# Editing a minibinder against a bacterial Activator of Hsp90 ATPase homologue

The target is a bacterial Activator of Hsp90 ATPase homologue 1/2-like C-terminal domain-containing protein.

Target sequence: MSGTSHSTFSSDRIYPVAPAELFSAFSQAERKRRWFVEGEGWQVDEFAADFRPGGSERSSFRFGGGASYSNDTTYLDIVPDKRIVFAYVMATEGKPFSASLATIEFVAEGKGTRLVYAEQAAYLDSDNAEAQTADRKAGWAELLEALARHLDETAG

Starting binder sequence: QFVRNAMRALAILASGASPEAREIIKEFAGKLKDPEFTKKYTNKELMEMFQEVMRQAAEAQRREQ

Predicted starting complex, target first:
Amino acid sequence: MSGTSHSTFSSDRIYPVAPAELFSAFSQAERKRRWFVEGEGWQVDEFAADFRPGGSERSSFRFGGGASYSNDTTYLDIVPDKRIVFAYVMATEGKPFSASLATIEFVAEGKGTRLVYAEQAAYLDSDNAEAQTADRKAGWAELLEALARHLDETAG
Amino acid sequence: QFVRNAMRALAILASGASPEAREIIKEFAGKLKDPEFTKKYTNKELMEMFQEVMRQAAEAQRREQ
């Protein structure tokens, strides 16, 4: 019988920009939209962000004309240039399938920044959180690569 | 890049899929990781394959509800 299952993962990646520059890719809604939801094959149906403690962010999107997916995010703690803590629910066609607490830390390292992402997730109507976590971690890895491309395109 | 965008989409979709639908999605994701596979096809052809995979996954998802 499937109920709720839980797991945790973390990832980190070094970017060749200072903490404030990397942080602005999250704090500026127009920048975040470009790397987080846009790209060839993606259709963005909604993106709105109120980046402040207690603020909300909503996004909905589809790839290749397929099913609609959405993120519904609440920001919990924000320390400029250093830390973002948020909770988010993912849904497909309006049905939630996971809820997560996520933390992003921005740690100066040399001339660049180490981004440390950690997530604790509940997977709804599931008893295979290990597999779902591997998939979620892979999805975040692709998002962090998109962020790297975004930073490279805006450098200079 | 289209292939990387498609892989991100598949990871998101797999994370919310029923077991059978997940396996269908992961099989295609594995193919997209192989440059020898992806170089054989245009982005349009790869999108058509993606759309068929998603039709199959949706059918599997409905059977498991």

Every structure here is a computed model, and every binding outcome is predicted rather than measured.

## Q1S

The predicted effect of Q1S on binding, judged against the starting design, is neutral. Glutamine and serine at the binder's N-terminus both only graze target R149, so the shorter side chain has little to lose. The starting design remains the parent sequence, on which the next mutant is built.

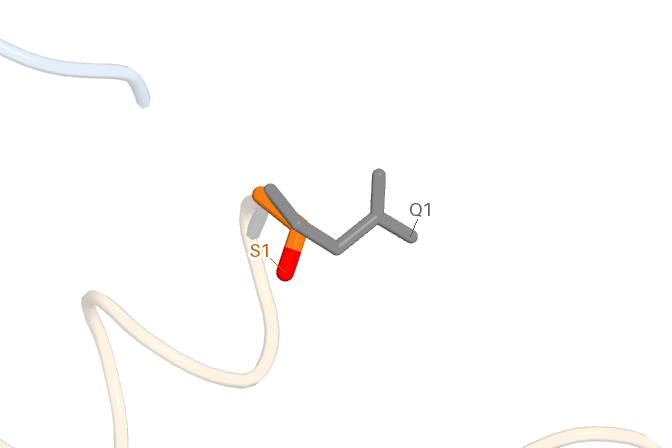
Q1S, with the old side chain gray and the new one orange; target residues, blue in the close-ups, are too distant to appear here. Only one of the repeated predictions is pictured each time, with dashes for its possible hydrogen bonds; some don't hold up in repeat predictions, and the text doesn't count them.

## S15G+F50Y

Predicted binding strength for S15G+F50Y seems level with the parent sequence. Binder S15, in helix 1, hydrogen-bonds to target Q132 through its backbone, which glycine can also do. In helix 4, tyrosine takes over phenylalanine's contact with target F63. Binder A11 loses its packing against target A138, and neither edit is kept.

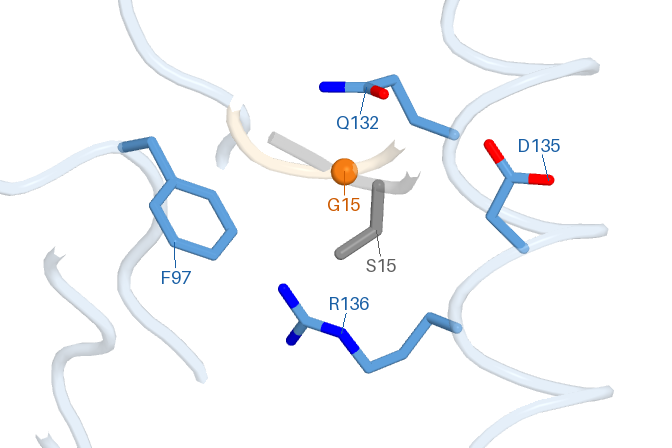
S15G with target F97, Q132, D135 and R136.

## A11S

The binder with A11S is predicted to match the parent sequence. Alanine in helix 1 rests against target A138, whereas the more polar serine only brushes target D135, A138 and G139. That small packing contact apparently contributes little, and the parent sequence stands.

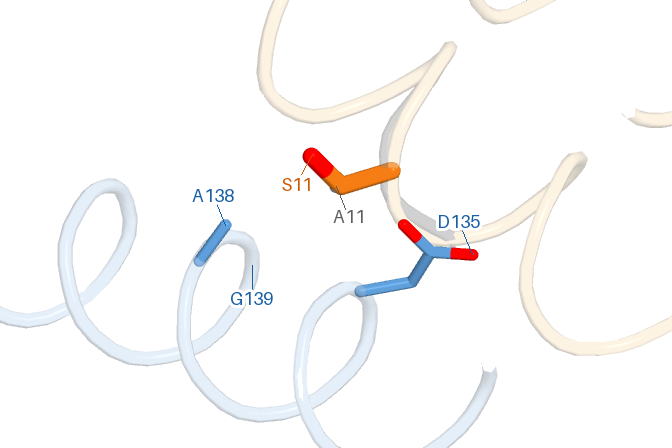
A11S with target D135, A138 and G139.

## Q51R

The Q51R mutant is expected to bind the target about as well as the parent sequence. From helix 4, both side chains hydrogen-bond to the backbone of target G64, in a loop. Either donor seems to serve, with no evident benefit from the added charge, so Q51 stays.

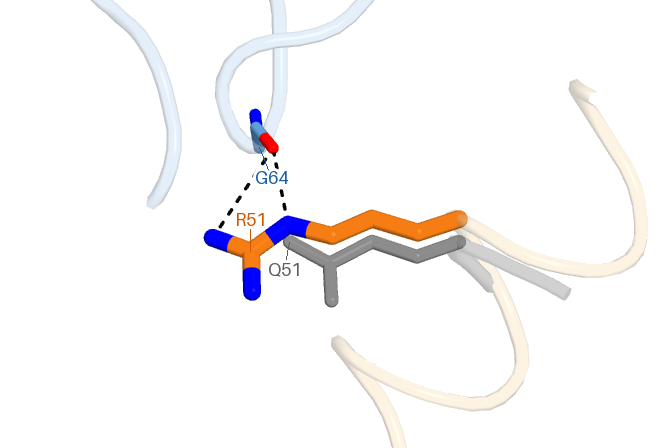
Q51R with target G64.

## F50E

Judged against the parent sequence, F50E has a neutral effect on modelled binding. Glutamate still lies against target F63, although binder M47 loses its contact with that ring. An aromatic side chain thus appears dispensable at position 50. The edit is not carried forward.

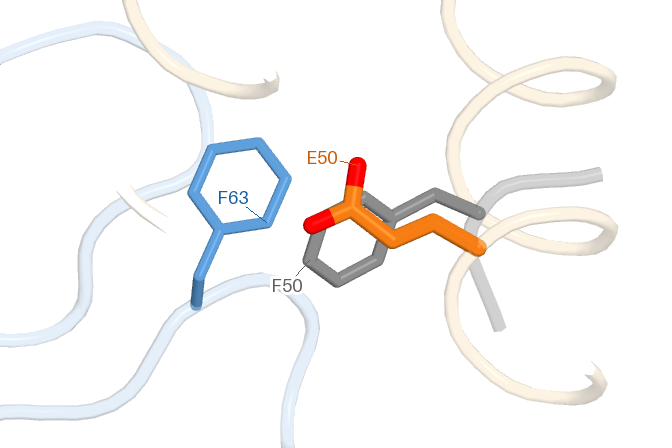
F50E with target F63.

## F2R

Computed binding strength for F2R seems lower than for the parent sequence. Binder F2, at the start of helix 1, sits against target E40 and F63. Arginine could in principle pair with the glutamate, but the mutant cannot be placed reliably on the target. Lost aromatic packing is a plausible cause, and F2 stays.

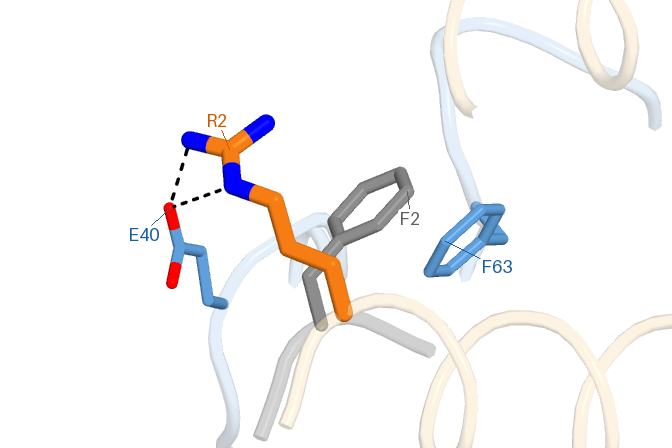
F2R with target E40 and F63.

## F50Y

The binder with F50Y alone matches the parent sequence in the predictions. Tyrosine preserves the ring contact with target F63, and its hydroxyl finds no new target partner. Binder A11 again loses its packing against target A138 at no apparent cost. The edit is set aside.

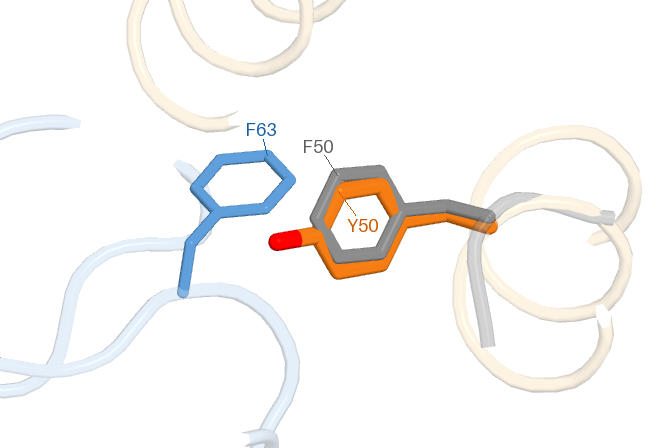
F50Y with target F63.

## G16V

The G16V mutant is predicted to bind the target far better than the parent sequence. Glycine in helix 1 scarcely reaches F97, on a target strand, whereas valine packs against the ring. Covering this hydrophobic surface probably explains the gain. Elsewhere, binder N43 gains packing against target E40, and binder A11 loses it against target A138. This mutant becomes the parent sequence.

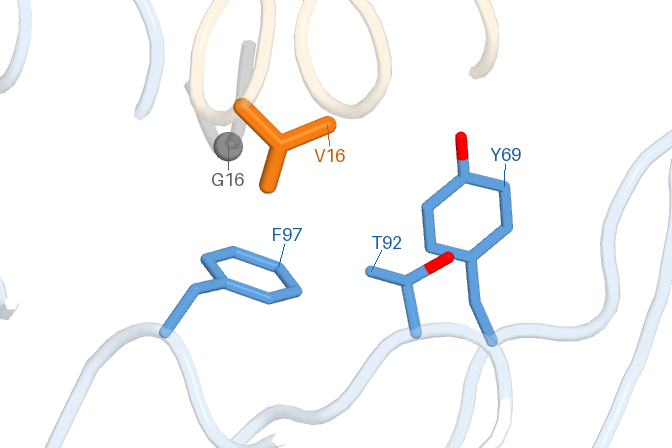
G16V with target Y69, T92 and F97.

## R8P+S15A

The predicted effect of R8P+S15A on binding, judged against the new parent sequence, is a large reduction. Binder R8 hydrogen-bonds to the backbone of target F36 and lies against target W42, E142 and L143, while the backbone of binder S15 bonds to target Q132. The mutant yields no trustworthy model of the complex.

Proline would remove arginine's reach and could distort helix 1. It is the likelier cause, since position 15 tolerates glycine in an earlier mutant, but the two edits are not separated here. Both are dropped.

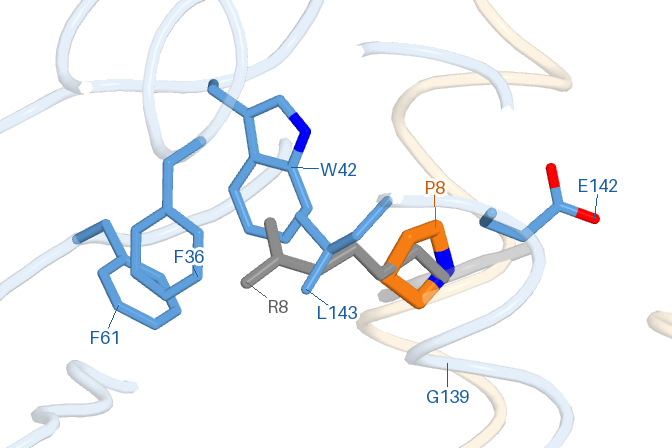
R8P, laid onto the parent's pose, with target F36, W42, F61, G139, E142 and L143.

## Q1S on the G16V background

Predicted binding strength for Q1S now seems higher than for the parent sequence. Both residues still only skim target R149, and binder L13 loses its packing against target Y69, so the contacts do not explain the gain. The same edit is neutral on the starting design, suggesting that its value depends on the background. Q1S joins the parent sequence.

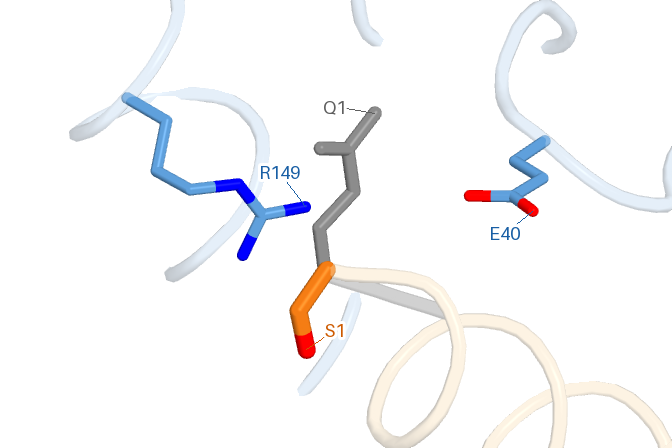
Q1S with target E40 and R149.

## Q61E

The binder with Q61E is predicted to underperform the parent sequence by a wide margin. Neither residue at this helix 4 position makes a lasting target contact. Elsewhere, binder L13 regains target Y69, binder M54 loses target G66, and binder R4 no longer sits near the like charge of target R149. These shifts offer no clear explanation for so large a drop. Q61 stays.

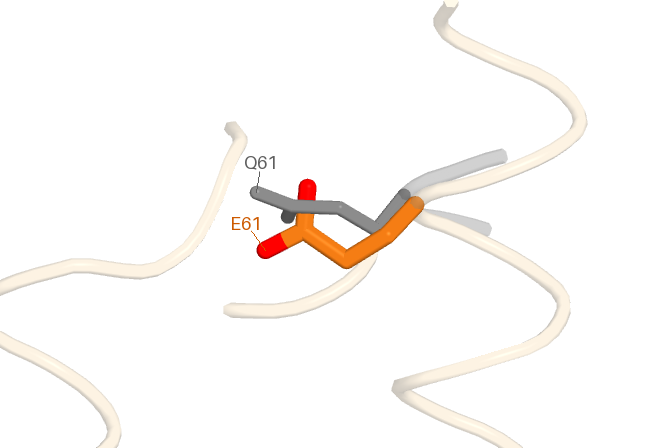
Q61E, with no target residue near enough to be drawn.

## R8I

The R8I mutant is expected to bind the target far worse than the parent sequence. Isoleucine keeps the packing against target W42, E142 and L143, but its side chain cannot hydrogen-bond to the backbone of target F36. Added contacts from binder R4 to target A146 and binder L13 to target Y69 do not compensate. The site seems to need arginine's polar tip as well as its hydrocarbon stem, so R8 is retained.

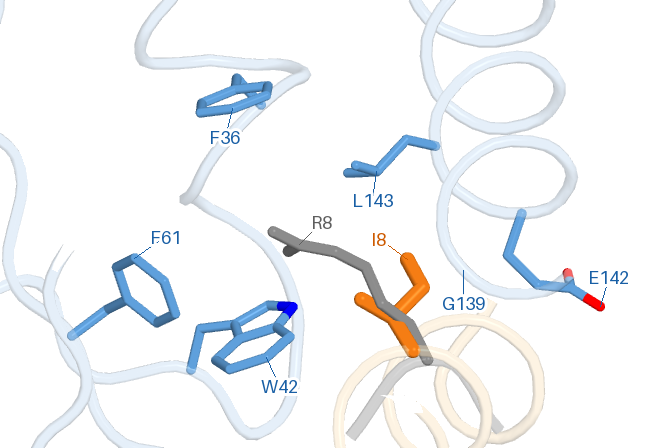
R8I with target F36, W42, F61, G139, E142 and L143.

## V16P

The effect of V16P on computed binding, judged against the parent sequence, is a reduction. Proline keeps the contact with target F97 and adds target T92, while binder L13 and S15 also gain contacts. However, binder M7 and M54 lose their packing against target E142 and G66, respectively. Proline's constrained backbone may seat helix 1 less favorably despite the local gains. V16 stays.

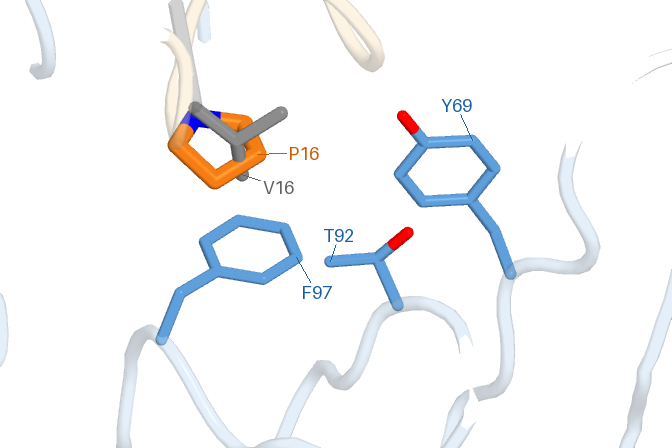
V16P with target Y69, T92 and F97.

## F2K

Modelled binding strength for F2K seems far lower than for the parent sequence. The edit removes the ring that meets target E40 and F63, and the mutant's placement is too uncertain to read new contacts. Together with F2R, this suggests that a flexible, positive side chain is a poor substitute for phenylalanine here. The edit is discarded.

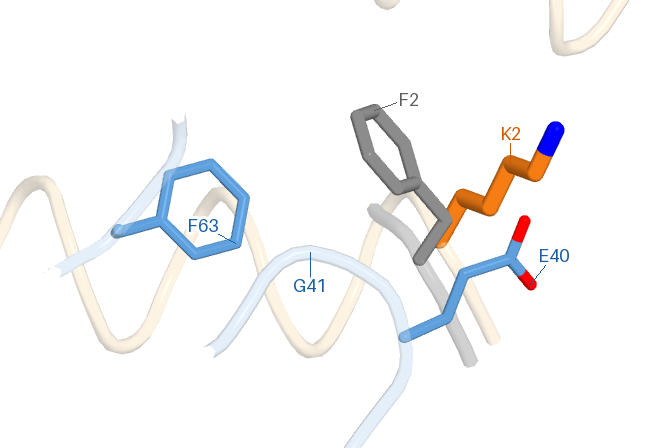
F2K with target E40, G41 and F63.

## L13A

The binder with L13A is predicted to outbind the parent sequence. In this background leucine makes only glancing contact with target Y69, as does alanine. Nearby, binder S15 gains a backbone hydrogen bond to target D135, while binder M54 loses target G66. Trimming an underused side chain may let helix 1 settle more favorably. L13A is carried forward.

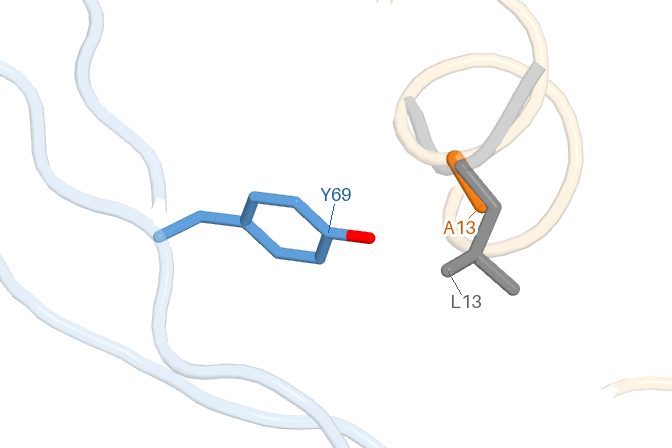
L13A with target Y69.

## R4H+F50Y

The R4H+F50Y mutant is expected to bind the target better than the parent sequence. In helix 1, histidine replaces arginine's salt bridge to target E142 with a hydrogen bond and keeps the packing against target E142 and E145. Tyrosine maintains the contact with target F63.

The earlier neutral result for F50Y hints that histidine is responsible, perhaps because a compact, mostly uncharged residue suits a target helix that also carries R149. Neither edit is tested alone on this background, however. Both enter the parent sequence.

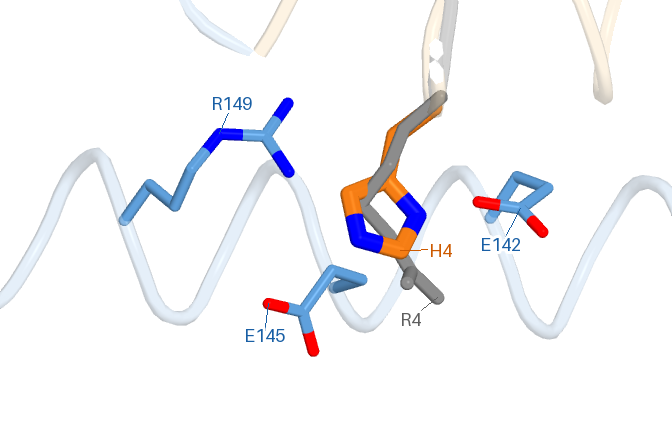
R4H with target E142, E145 and R149.

## R22H

Against the parent sequence, the predicted effect of R22H on binding is neutral. Arginine in helix 2 touches target A131 and forms a salt bridge with target D135. Histidine makes only a hydrogen bond to that aspartate, and binder S15 stops packing against it. A polar partner may be enough here, perhaps because binder K26 also pairs with target D135. R22 is retained.

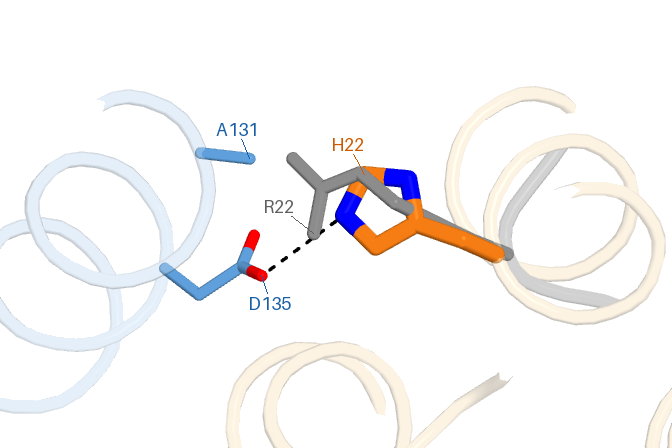
R22H with target A131 and D135.

## S1D+N43D

Computed binding strength for S1D+N43D seems level with the parent sequence. Binder D1 turns a marginal contact with target R149 into packing and a salt bridge. In helix 4, binder D43 gives up asparagine's hydrogen bond and packing with target E40 and puts two negative charges close together. A gain and a loss may cancel, though neither is isolated. The pair is not adopted.

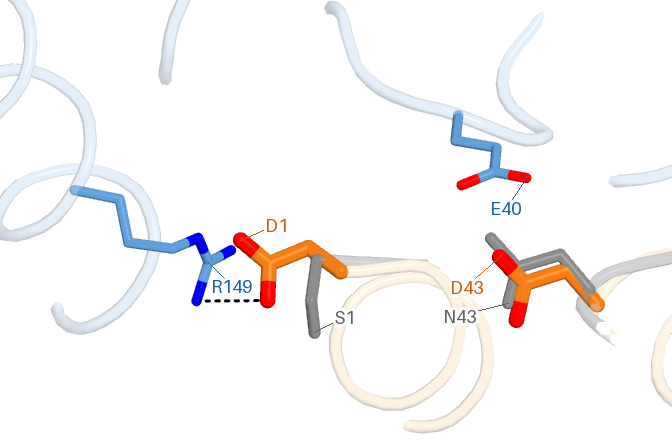
N43D and S1D with target E40 and R149.

## Q1S+R4H+L13A+G16V+F50Y

The best design in the series carries these five edits and is predicted to bind far better than the starting design.

Final binder sequence: SFVHNAMRALAIAASVASPEAREIIKEFAGKLKDPEFTKKYTNKELMEMYQEVMRQAAEAQRREQ

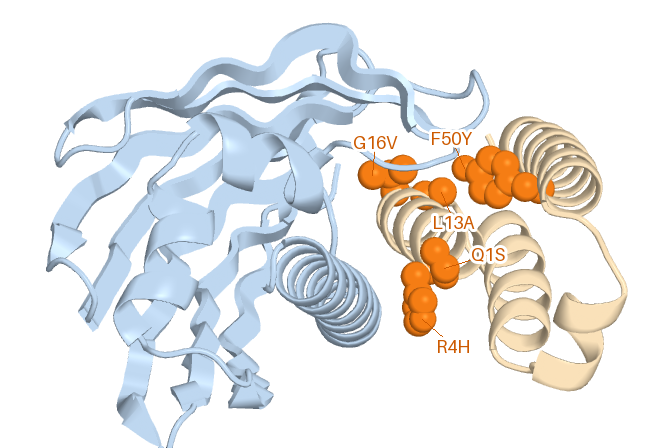
The whole final complex, with the target pale blue, the binder pale orange and the side chains that differ from the start as orange spheres.

The predictions favor a binder that engages this target mainly through helix 1, where three positions stand out. Position 2 does best with phenylalanine against target E40 and F63. Position 8 favors arginine, which lies along target W42, E142 and L143 and bonds to the backbone of target F36. Position 16 favors valine, a compact hydrophobic residue that meets target T92 and F97 in the final model.

Around these anchors, the models prefer a small alanine at binder position 13, serine at position 1, and histidine at position 4 in combination with tyrosine at position 50. Binder R22 and K26 pair with target D135, although histidine serves about as well at position 22. Helix 4 meets the target loops around E40 and G64, and its positions 50 and 51 tolerate the substitutions tried.

The predictions argue against arginine or lysine at binder position 2, a purely hydrophobic replacement for R8, proline at the helix 1 anchors, and glutamate at position 61, even though that position has no steady contact with the target.